# Mutational analysis of a modelled antibody Fv against the methionine sulfoxide reductase MsrA of Salinisphaera

## Target and starting design

The target was peptide methionine sulfoxide reductase MsrA from Salinisphaera, an enzyme that returns oxidized methionine residues in proteins to methionine. The sequence used may represent one domain of it.

Target sequence: MAVATFAMGCFWKPEMIFRRLGGVEDTAVGYAGGHVPNPTYAQVCAGDTGHAEVVQIRFDPERIAYTDLLDVFWQHHDPTTRDRQGWDIGRQYRSAIFTHDDTQLAEARASLDARQAELNKPVVTDIEPLEAFYRAEDYHQRYLEKTGTVCF

The binder was an antibody Fv, made of a VH and a VL domain. Residues were numbered sequentially along each chain, not by an antibody scheme.

Starting design: VH: EVQLVESGGGLVQPGGSLRLSCAASGFDIGSAHMNWVRQAPGKGLEWVSYIRAFSSYTYYADSVKGRFTISRDNAKNSLYLQMNSLRAEDTAVYYCARETHVYSGLNISFVLYYWGQGTLVTVSS VL: DIVMTQSPLSLPVTPGEPASISCRSSQSLLDSNGDNLLDWYLQKPGQSPQLLIYLASLRVSGVPDRFSGSGSGTDFTLKISRVEAEDVGVYYCMQSLDPYTFGQGTRLEIK

Computed backbone of the complex, before any changes:
């Protein structure tokens, strides 16, 4: 069992996306990359904690590779908009990869180079070691799964 | 079942104020993205304002920015639109709308699926 | 703001005949996932709008298969293969890429 942590804008969509992949065993949404310990959603939304909204993914590396998760990461957000995702503006919505080991760091950097070659705008994704992950409030966990109507 | 019922419309003079209400049932209003959309008589639909789920983040169309305020009261399960400095061009039926998510494969989008029946605001001297 | 332009604005049709409504956006509605953030609504006389088509081409559950959406980027079309009396109303396209902008509406009428 391995773990990956990604920031790609509001964490609701990413959690639902990754949970639908075979080989993903569990997910949690939360905050990472900032300086305020144990932040609340209100503190992060106020914009001075330095945290990004993240999805943390527990996966079986025999069923899905970290590089497969990176492909999904790059395909499901805009990595060229600094401190925003669409009309969600703020550092909490930045593109980032928080790595759990040196292998992930190497693979993430290679994937960024590959993604950059496909784009005419600079990729602004931060790649850095994960220091602390703070789980978000329980009402944020699996929000889309718990609240939405699924259309065909 | 999700229901939205608007109220508080009426006749008001230019420069006046009016507060619209939208009573929600079948879901917690604090847990969904909520919108106001208006339609002037004989005209098309115009998005007015949005409030984010679990948050006080709000967004406004340029035509109403600085004059209208969207809010909600989770204890009353109600959405509000405070309208100040009203103008003749604000005359419309005002709809309350709740977003839901839709998806295709791994792609997820939000749509305005649940609508109230609307309340008429007339701004006239 | 993304400007949405519909044509025609008025569409009289004979029952049983096809109808086609065009919607054009001032910029591409493709999101980073490659989906077109374009929805179609019908407002029947005296009613609130109702969603028919989302993501340019997907029908909401319960919408008849005579309705179909197509297009990509900036140019979109709603087609009704055989218009029925219950299809009367105003059709709106709406972009959801950058808040929300509706087209002007197309009034479909039986002639």
């Amino acid at each position: 069992m391995a773990v990956a942590t990604f920031a790609m804008g509001c964490f609701w969509k990413p959690e639902m996306i990754f949970r639908r992949l075979g080989g993903v065993e569990d997910t949690a949404v939360g905050y990472a990359g900032g300086h305020v310990p144990n932040p609340t959603y209100a503190q992060v939304c106020a914009g001075d904690t330095g945290h990004a909204e993240v999805v943390q993914i527990r996966f079986d590396p025999e069923r899905i590779a970290y590089t497969d998760l990176l492909d999904v990461f790059w395909q499901h957000h805009d990595p060229t908009t600094r401190d925003r995702q669409g009309w969600d503006i703020g550092r909490q919505y930045r593109s980032a990869i928080f790595t759990h080991d040196d292998t992930q760091l190497a693979e993430a950097r290679a994937s960024l180079d590959a993604r950059q070659a496909e784009l005419n705008k600079p990729v602004v994704t931060d790649i850095e070691p994960l220091e602390a992950f703070y789980r978000a409030e329980d009402y944020h966990q699996r929000y889309l799964e718990k609240t939405g109507t699924v259309c065909f | 079942e999700v229901q939205l019922v608007e109220s508080g419309g009426g006749l008001v003079q230019p420069g006046g104020s009016l507060r619209l209400s939208c009573a929600a049932s079948g879901f917690d209003i604090g847990s969904a993205h909520m919108n106001w959309v208006r339609q002037a008589p004989g005209k098309g639909l115009e998005w007015v304002s949005y409030i984010r789920a679990f948050s006080s983040y709000t967004y406004y169309a340029d035509s109403v920015k600085g004059r209208f305020t969207i809010s909600r009261d989770n204890a009353k399960n109600s959405l509000y639109l405070q309208m100040n400095s009203l103008r003749a061009e604000d005359t419309a039926v005002y709809y309350c709308a709740r977003e839901t998510h839709v998806y295709s494969g791994l792609n997820i989008s939000f749509v305005l699926y649940y609508w109230g029946q609307g309340t008429l605001v007339t701004v006239s001297s | 703001d993304i400007v949405m332009t519909q044509s025609p604005l008025s569409l009289p049709v004979t029952p049983g005949e096809p109808a086609s409504i065009s919607c054009r956006s001032s910029q591409s509605l493709l999101d980073s996932n490659g989906d077109n953030l374009l929805d179609w609504y019908l407002q029947k006389p005296g009613q609130s709008p109702q969603l028919l088509i989302y993501l340019a081409s997907l029908r909401v559950s319960g919408v008849p298969d005579r309705f179909s959406g197509s297009g990509s980027g900036t140019d979109f079309t709603l087609k009704i293969s055989r218009v029925e009396a219950e299809d009367v109303g105003v059709y709106y396209c709406m972009q959801s890429l950058d808040p929300y902008t509706f087209g002007q509406g197309t009034r479909l009428e039986i002639k």

All structures and all outcomes described here were computed, and nothing was measured.

The modelled site combined helical residues, among them Trp12, Lys13, Met16, Arg20, Tyr143 and Leu144, with loop residues such as His76, Asp78, Trp87, Asp88 and Phe152. It was therefore rich in aromatic surface, with both basic and acidic side chains nearby. In the starting model, VH Phe54 lay among target Trp12, Tyr41, Tyr139, His140 and Tyr143, while VH Arg52 formed a salt bridge with target Asp88. CDR-H3 ran along the helical face, and the VL contributed smaller contacts to His76, Asp78 and Trp87.

Mutations were introduced in turn into the best design so far, called the reference. The starting design was the first reference.

## VH Y103F with VH G105E

The first mutant combined Y103F and G105E, both in CDR-H3, and was predicted to be deleterious, so the reference was unchanged. In the reference, VH Tyr103 contacted target Met16 and Arg20, and the backbone of VH Gly105 hydrogen-bonded to Arg20. Neither new side chain was placed with confidence, so the replacement contacts could not be read. Glutamate is opposite in charge to Arg20, yet any attraction did not rescue the predicted ranking. The two mutations could not be separated.

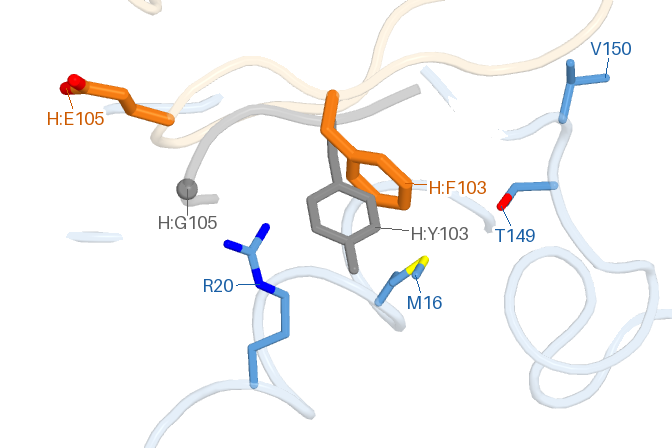
Close-up of VH Y103F and G105E with target Met16, Arg20, Thr149 and Val150; the old side chains are gray, the new ones orange and the target residues blue. The close-ups each come from a single predicted structure, whose polar contacts are dashed; the text follows the consensus of the predictions, so the two can differ.

## VH H101L

The H101L mutation, in CDR-H3, gave a poorer predicted binder and was not kept. VH His101 had rested against target Met16, Leu144, Gly148 and Thr149. The model gave no reliable position for Leu101, so the contacts could not explain the result. Leucine is nonpolar and lacks the polar ring of histidine, which may matter beside the mixed surface here.

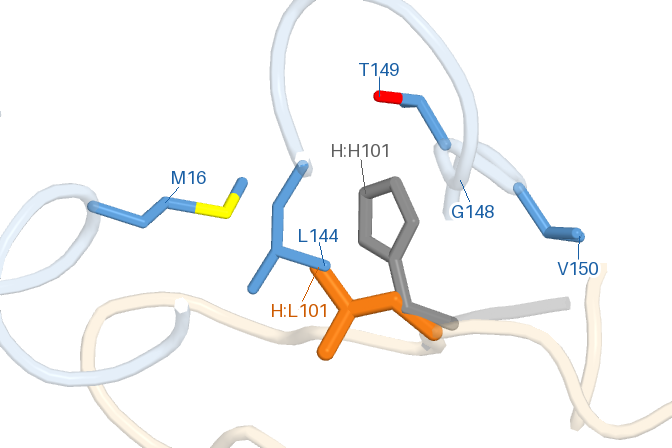
Close-up of VH H101L with target Met16, Leu144, Gly148, Thr149 and Val150.

## VH S31T with VH Y57S

The mutant carrying S31T in CDR-H1 and Y57S in CDR-H2 was predicted to be neutral, and the reference stayed as it was. The backbone hydrogen bond from VH residue 31 to target Tyr143 survived the change to threonine. At position 57, tyrosine had contacted target Cys45 and hydrogen-bonded to its backbone and to Gln92, whereas serine held no lasting contact. Elsewhere, VH Tyr113 gained a contact with target Phe152 and VH Phe110 lost one with Lys13. The contacts of Tyr57 thus appeared dispensable in this model, although an offsetting effect of S31T could not be excluded.

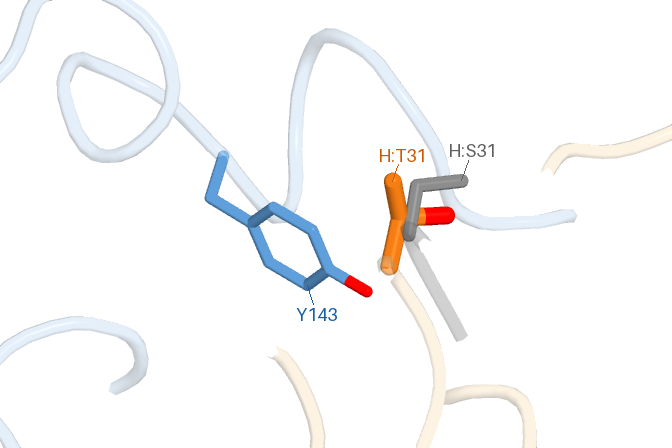
Close-up of VH S31T with target Tyr143.

## VH Y59Q

The Y59Q mutation, in CDR-H2, was expected to leave affinity about the same, and it was not adopted. VH Tyr59 had lain against target Trp87, and Gln59 kept only a marginal contact there. Glutamine is smaller than tyrosine and has no aromatic ring, so the weaker contact was unsurprising. That its loss cost nothing in the prediction may reflect the other residues, VH Tyr50 and VL Pro99, that also covered Trp87.

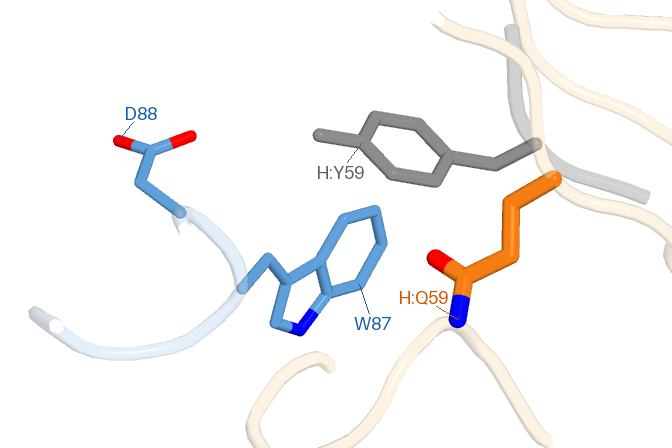
Close-up of VH Y59Q with target Trp87 and Asp88.

## VL N33E

The N33E mutation, in CDR-L1, was predicted to be beneficial, and the mutant became the new reference. VL Asn33 had only lain against target His76. Glu33 kept that contact, hydrogen-bonded to His76 and formed a salt bridge with target Lys13. An acidic side chain beside a lysine is a plausible source of the gain. The VH contacts also shifted: Arg52 gained contacts with target Cys10 and Tyr41, Tyr57 gained a hydrogen bond to the backbone of Trp87, and Phe110 lost its contact with Lys13.

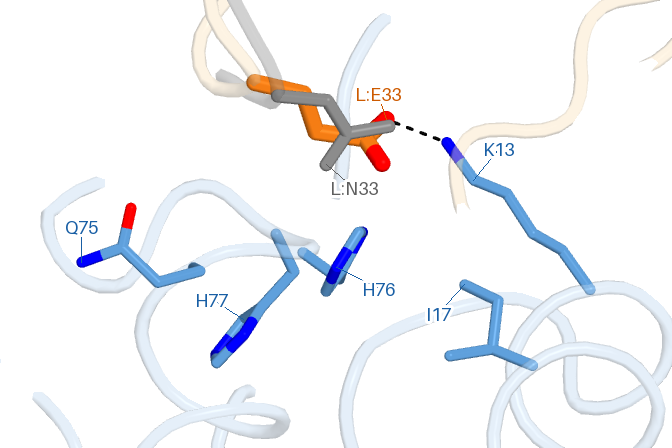
Close-up of VL N33E with target Lys13, Ile17, Gln75, His76 and His77.

## VH A53M

The A53M mutation, in CDR-H2, produced a mutant that ranked lower than the reference and was set aside. VH Ala53 had touched target Trp12. Met53 kept this contact and added one with Tyr143, while VH Ser31 also met Tyr143 and VL Ser61 met Phe152. The contact list therefore grew and does not explain the result. One possible reason is that the larger methionine fitted less comfortably than alanine in this already occupied region.

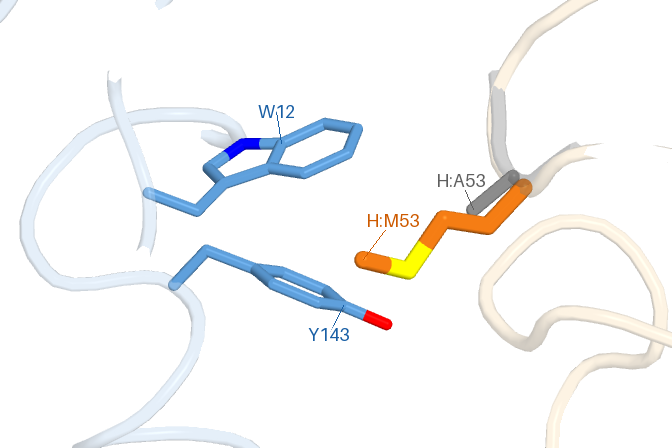
Close-up of VH A53M with target Trp12 and Tyr143.

## VH Y59R with VL E33I

The mutant with Y59R in CDR-H2 and E33I in CDR-L1 was less likely to bind, by the model, and the reference was retained. VH Arg59 preserved both interactions of Tyr59 with target Trp87, a side-chain hydrogen bond to its backbone and a contact with its surface. VL Ile33 still lay against target His76 but lost the hydrogen bond to it and the salt bridge with Lys13. Isoleucine has neither charge nor hydrogen-bonding groups in its side chain, so the visible loss lay at position 33. VH Arg52 also lost its contacts with Cys10 and Tyr41, however, and the mutations were not tested apart.

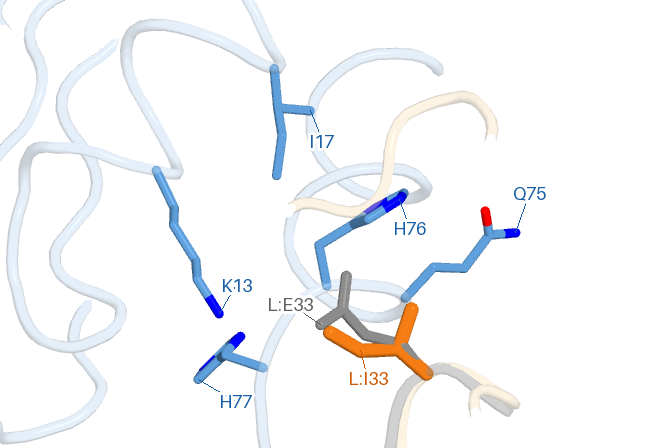
Close-up of VL E33I with target Lys13, Ile17, Gln75, His76 and His77.

## VH L106V with VH Y114E

Together, L106V and Y114E, both in CDR-H3, were expected to reduce affinity, and neither was carried forward. VH Leu106 had made light contacts with target Ile17, Arg20, Leu21 and His76, of which Val106 kept only that with Arg20. VH Tyr114 had grazed target Val150, and Glu114 had no stable partner. The mutant also lost the hydrogen bond from VH Tyr57 to the Trp87 backbone and the contact of VH Tyr113 with Val150. Valine is shorter than leucine, which may account for its reduced reach, but the share of each mutation in the outcome is unknown.

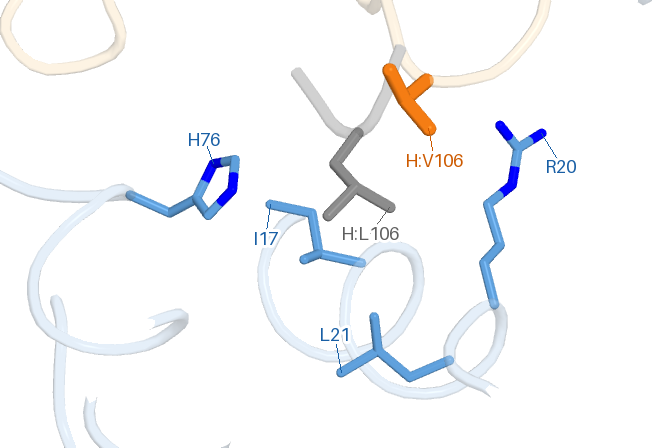
Close-up of VH L106V with target Ile17, Arg20, Leu21 and His76.

## VH H101L, second test

Leucine was tested again at VH position 101, now in the reference carrying VL N33E, and the mutant was again a poorer predicted binder. Here the new side chain was resolved. VH His101 had hydrogen-bonded to the backbone of target Leu144 and Gly148 and had also contacted Thr149. Leu101 touched only Met16 and Leu144. Its side chain cannot form hydrogen bonds, which probably contributed to the lower ranking. VH Arg52 also lost its hydrogen bond to Tyr41, and a new contact between VL Ser61 and Phe152 did not compensate.

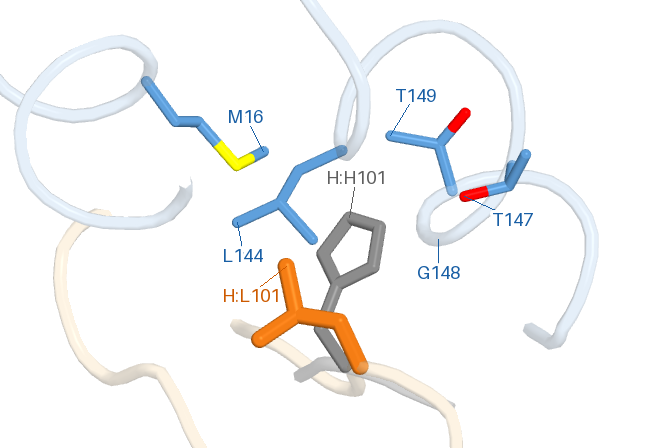
Close-up of VH H101L with target Met16, Leu144, Thr147, Gly148 and Thr149.

## VL V60F

The V60F mutation, in CDR-L2, was predicted to be neutral and was not adopted. VL Val60 had no stable partner on the target, whereas Phe60 lay against target Phe152. Two aromatic side chains in contact are chemically compatible, but here the added contact brought no predicted gain. The contacts do not show why.

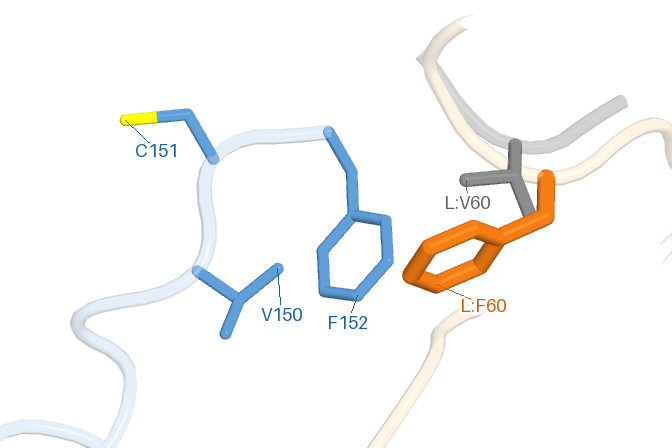
Close-up of VL V60F with target Val150, Cys151 and Phe152.

## VH R52I with VH L106S

The mutant combining R52I in CDR-H2 with L106S in CDR-H3 was predicted to be strongly deleterious, and the reference was kept. VH Arg52 had formed a salt bridge with target Asp88, hydrogen bonds to Tyr41 and Tyr93, and contacts with Cys10 and Tyr93. VH Leu106 had made only light contacts. Neither replacement was placed confidently. Isoleucine cannot pair with an aspartate, so loss of the charged interaction is a likely contributor, although L106S may have added to the large drop.

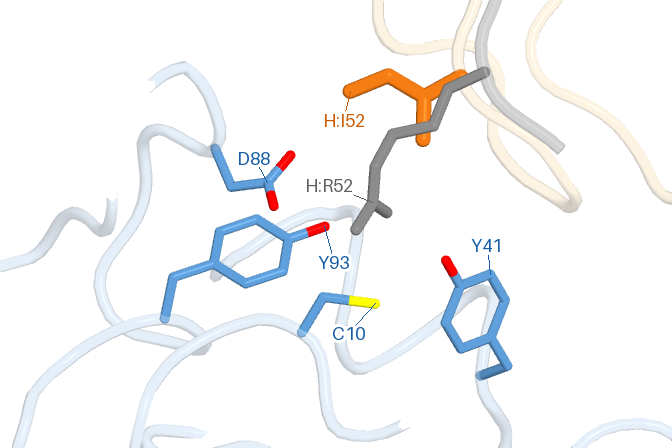
Close-up of VH R52I with target Cys10, Tyr41, Asp88 and Tyr93.

## VH A32Y with VH S109H

The mutant carrying A32Y in CDR-H1 and S109H in CDR-H3 ranked higher than the reference, and both mutations were carried forward. VH Ala32 had made only a slight contact with target Tyr143, while Tyr32 reached target Thr147. VH position 109 had no steady target contact before or after the change. The larger tyrosine offers a plausible reason for the gain, but an indirect effect of His109 remains possible. The hydrogen bond from VH Arg52 to Tyr93 was lost in this model.

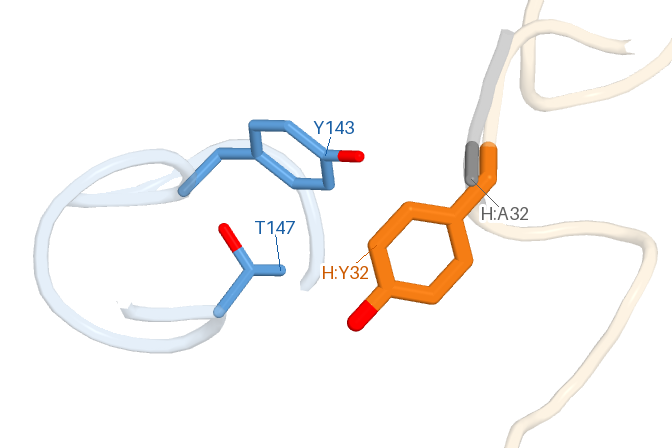
Close-up of VH A32Y with target Tyr143 and Thr147.

## VH Y103M

The Y103M mutation, in CDR-H3, was expected to make no clear difference to affinity, and tyrosine was retained. VH Tyr103 had contacted target Met16, Arg20 and Thr149, and Met103 kept only Met16. VH Leu106 meanwhile gained a contact with target Leu21, which may have offset part of the loss. Methionine, being nonpolar, also suits a neighbor such as Met16.

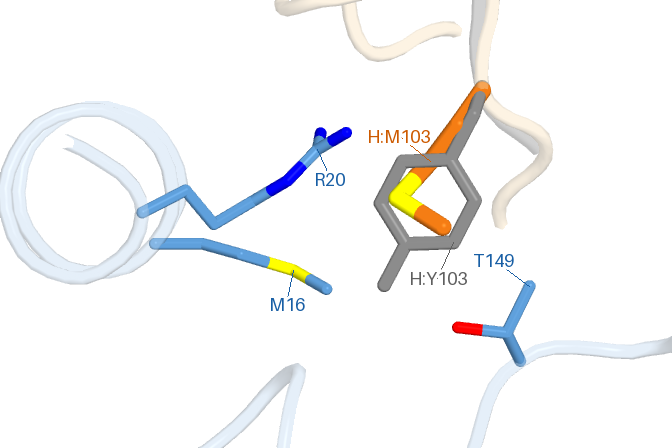
Close-up of VH Y103M with target Met16, Arg20 and Thr149.

## VL P99L

The P99L mutation, in CDR-L3, gave a better predicted binder, and the mutant became the reference. Both VL Pro99 and Leu99 lay against target Trp87, so the listed contacts do not distinguish them. Leucine has a longer, more flexible nonpolar side chain, which may have covered the tryptophan better.

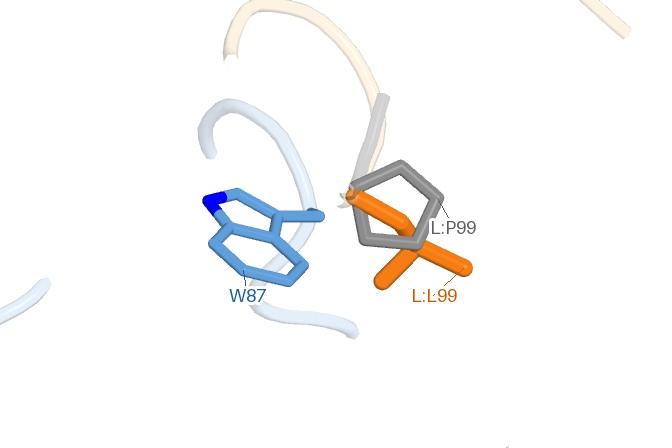
Close-up of VL P99L with target Trp87.

## VH S31V with VH L106S

The mutant with S31V in CDR-H1 and L106S in CDR-H3 was predicted to be deleterious, and neither mutation was kept. VH Val31 retained the backbone hydrogen bond to target Tyr143 and added a side-chain contact. VH Leu106 had lain against target Arg20 and Leu21, while Ser106 made only faint contacts with Ile17, Arg20 and His76. The backbone hydrogen bond from VH Gly105 to Arg20 also disappeared. Serine is small and polar, a poor substitute for leucine beside Leu21, but the pair was not separated.

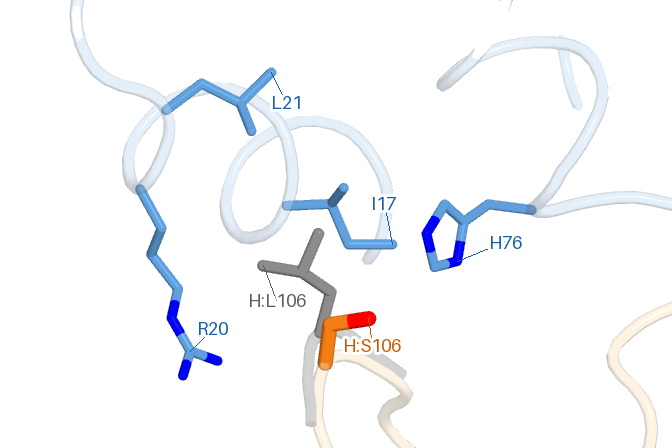
Close-up of VH L106S with target Ile17, Arg20, Leu21 and His76.

## The final design

The best design was the last reference, which carried VL N33E, VH A32Y, VH S109H and VL P99L. It ranked far higher than the starting design, by the model, and its interface was predicted with confidence.

Final design: VH: EVQLVESGGGLVQPGGSLRLSCAASGFDIGSYHMNWVRQAPGKGLEWVSYIRAFSSYTYYADSVKGRFTISRDNAKNSLYLQMNSLRAEDTAVYYCARETHVYSGLNIHFVLYYWGQGTLVTVSS VL: DIVMTQSPLSLPVTPGEPASISCRSSQSLLDSEGDNLLDWYLQKPGQSPQLLIYLASLRVSGVPDRFSGSGSGTDFTLKISRVEAEDVGVYYCMQSLDLYTFGQGTRLEIK

In this model, VL Glu33 still hydrogen-bonded to target His76, although the salt bridge with Lys13 was no longer listed. VH Arg52 again bonded to both Asp88 and Tyr93.

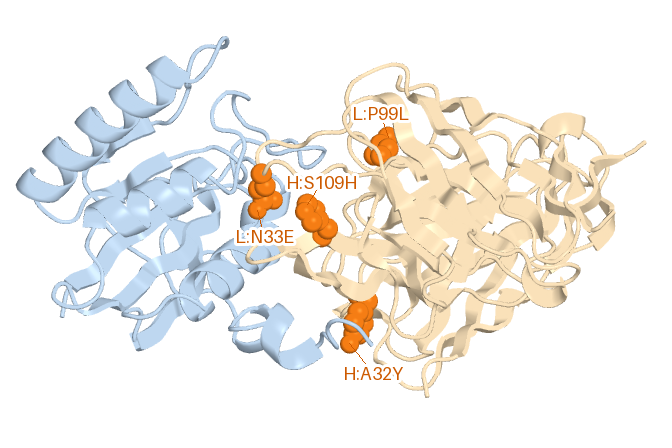
The whole final complex, with the target in pale blue, the binder in pale orange and the side chains that differ from the start as orange spheres.

## What this target wants from a binder

The predictions favored a binder that covers the aromatic surface and places polar or charged groups where the target can pair with them. VH Phe54 filled the aromatic cluster around Trp12 and Tyr143 but was never varied, so its importance is inferred from contacts alone. At Trp87, leucine was favored over proline at VL 99, whereas VH 59 tolerated glutamine.

An acidic side chain was favored at VL 33, near Lys13 and His76; returning to a nonpolar one accompanied a loss, though alongside Y59R. Histidine was favored over leucine at VH 101 in both tests. The predictions also supported keeping arginine at VH 52, opposite Asp88, and leucine at VH 106, but both positions were changed only in double mutants. Tyrosine at VH 32 carried the same doubt, having arrived with S109H.

The models advised against methionine at VH 53, where alanine ranked higher. VH 103 accepted methionine, so the loss seen with Y103F and G105E gives some reason for caution at Gly105. Finally, added contacts were not a reliable guide: A53M gained them and ranked lower, and V60F gained one without predicted benefit.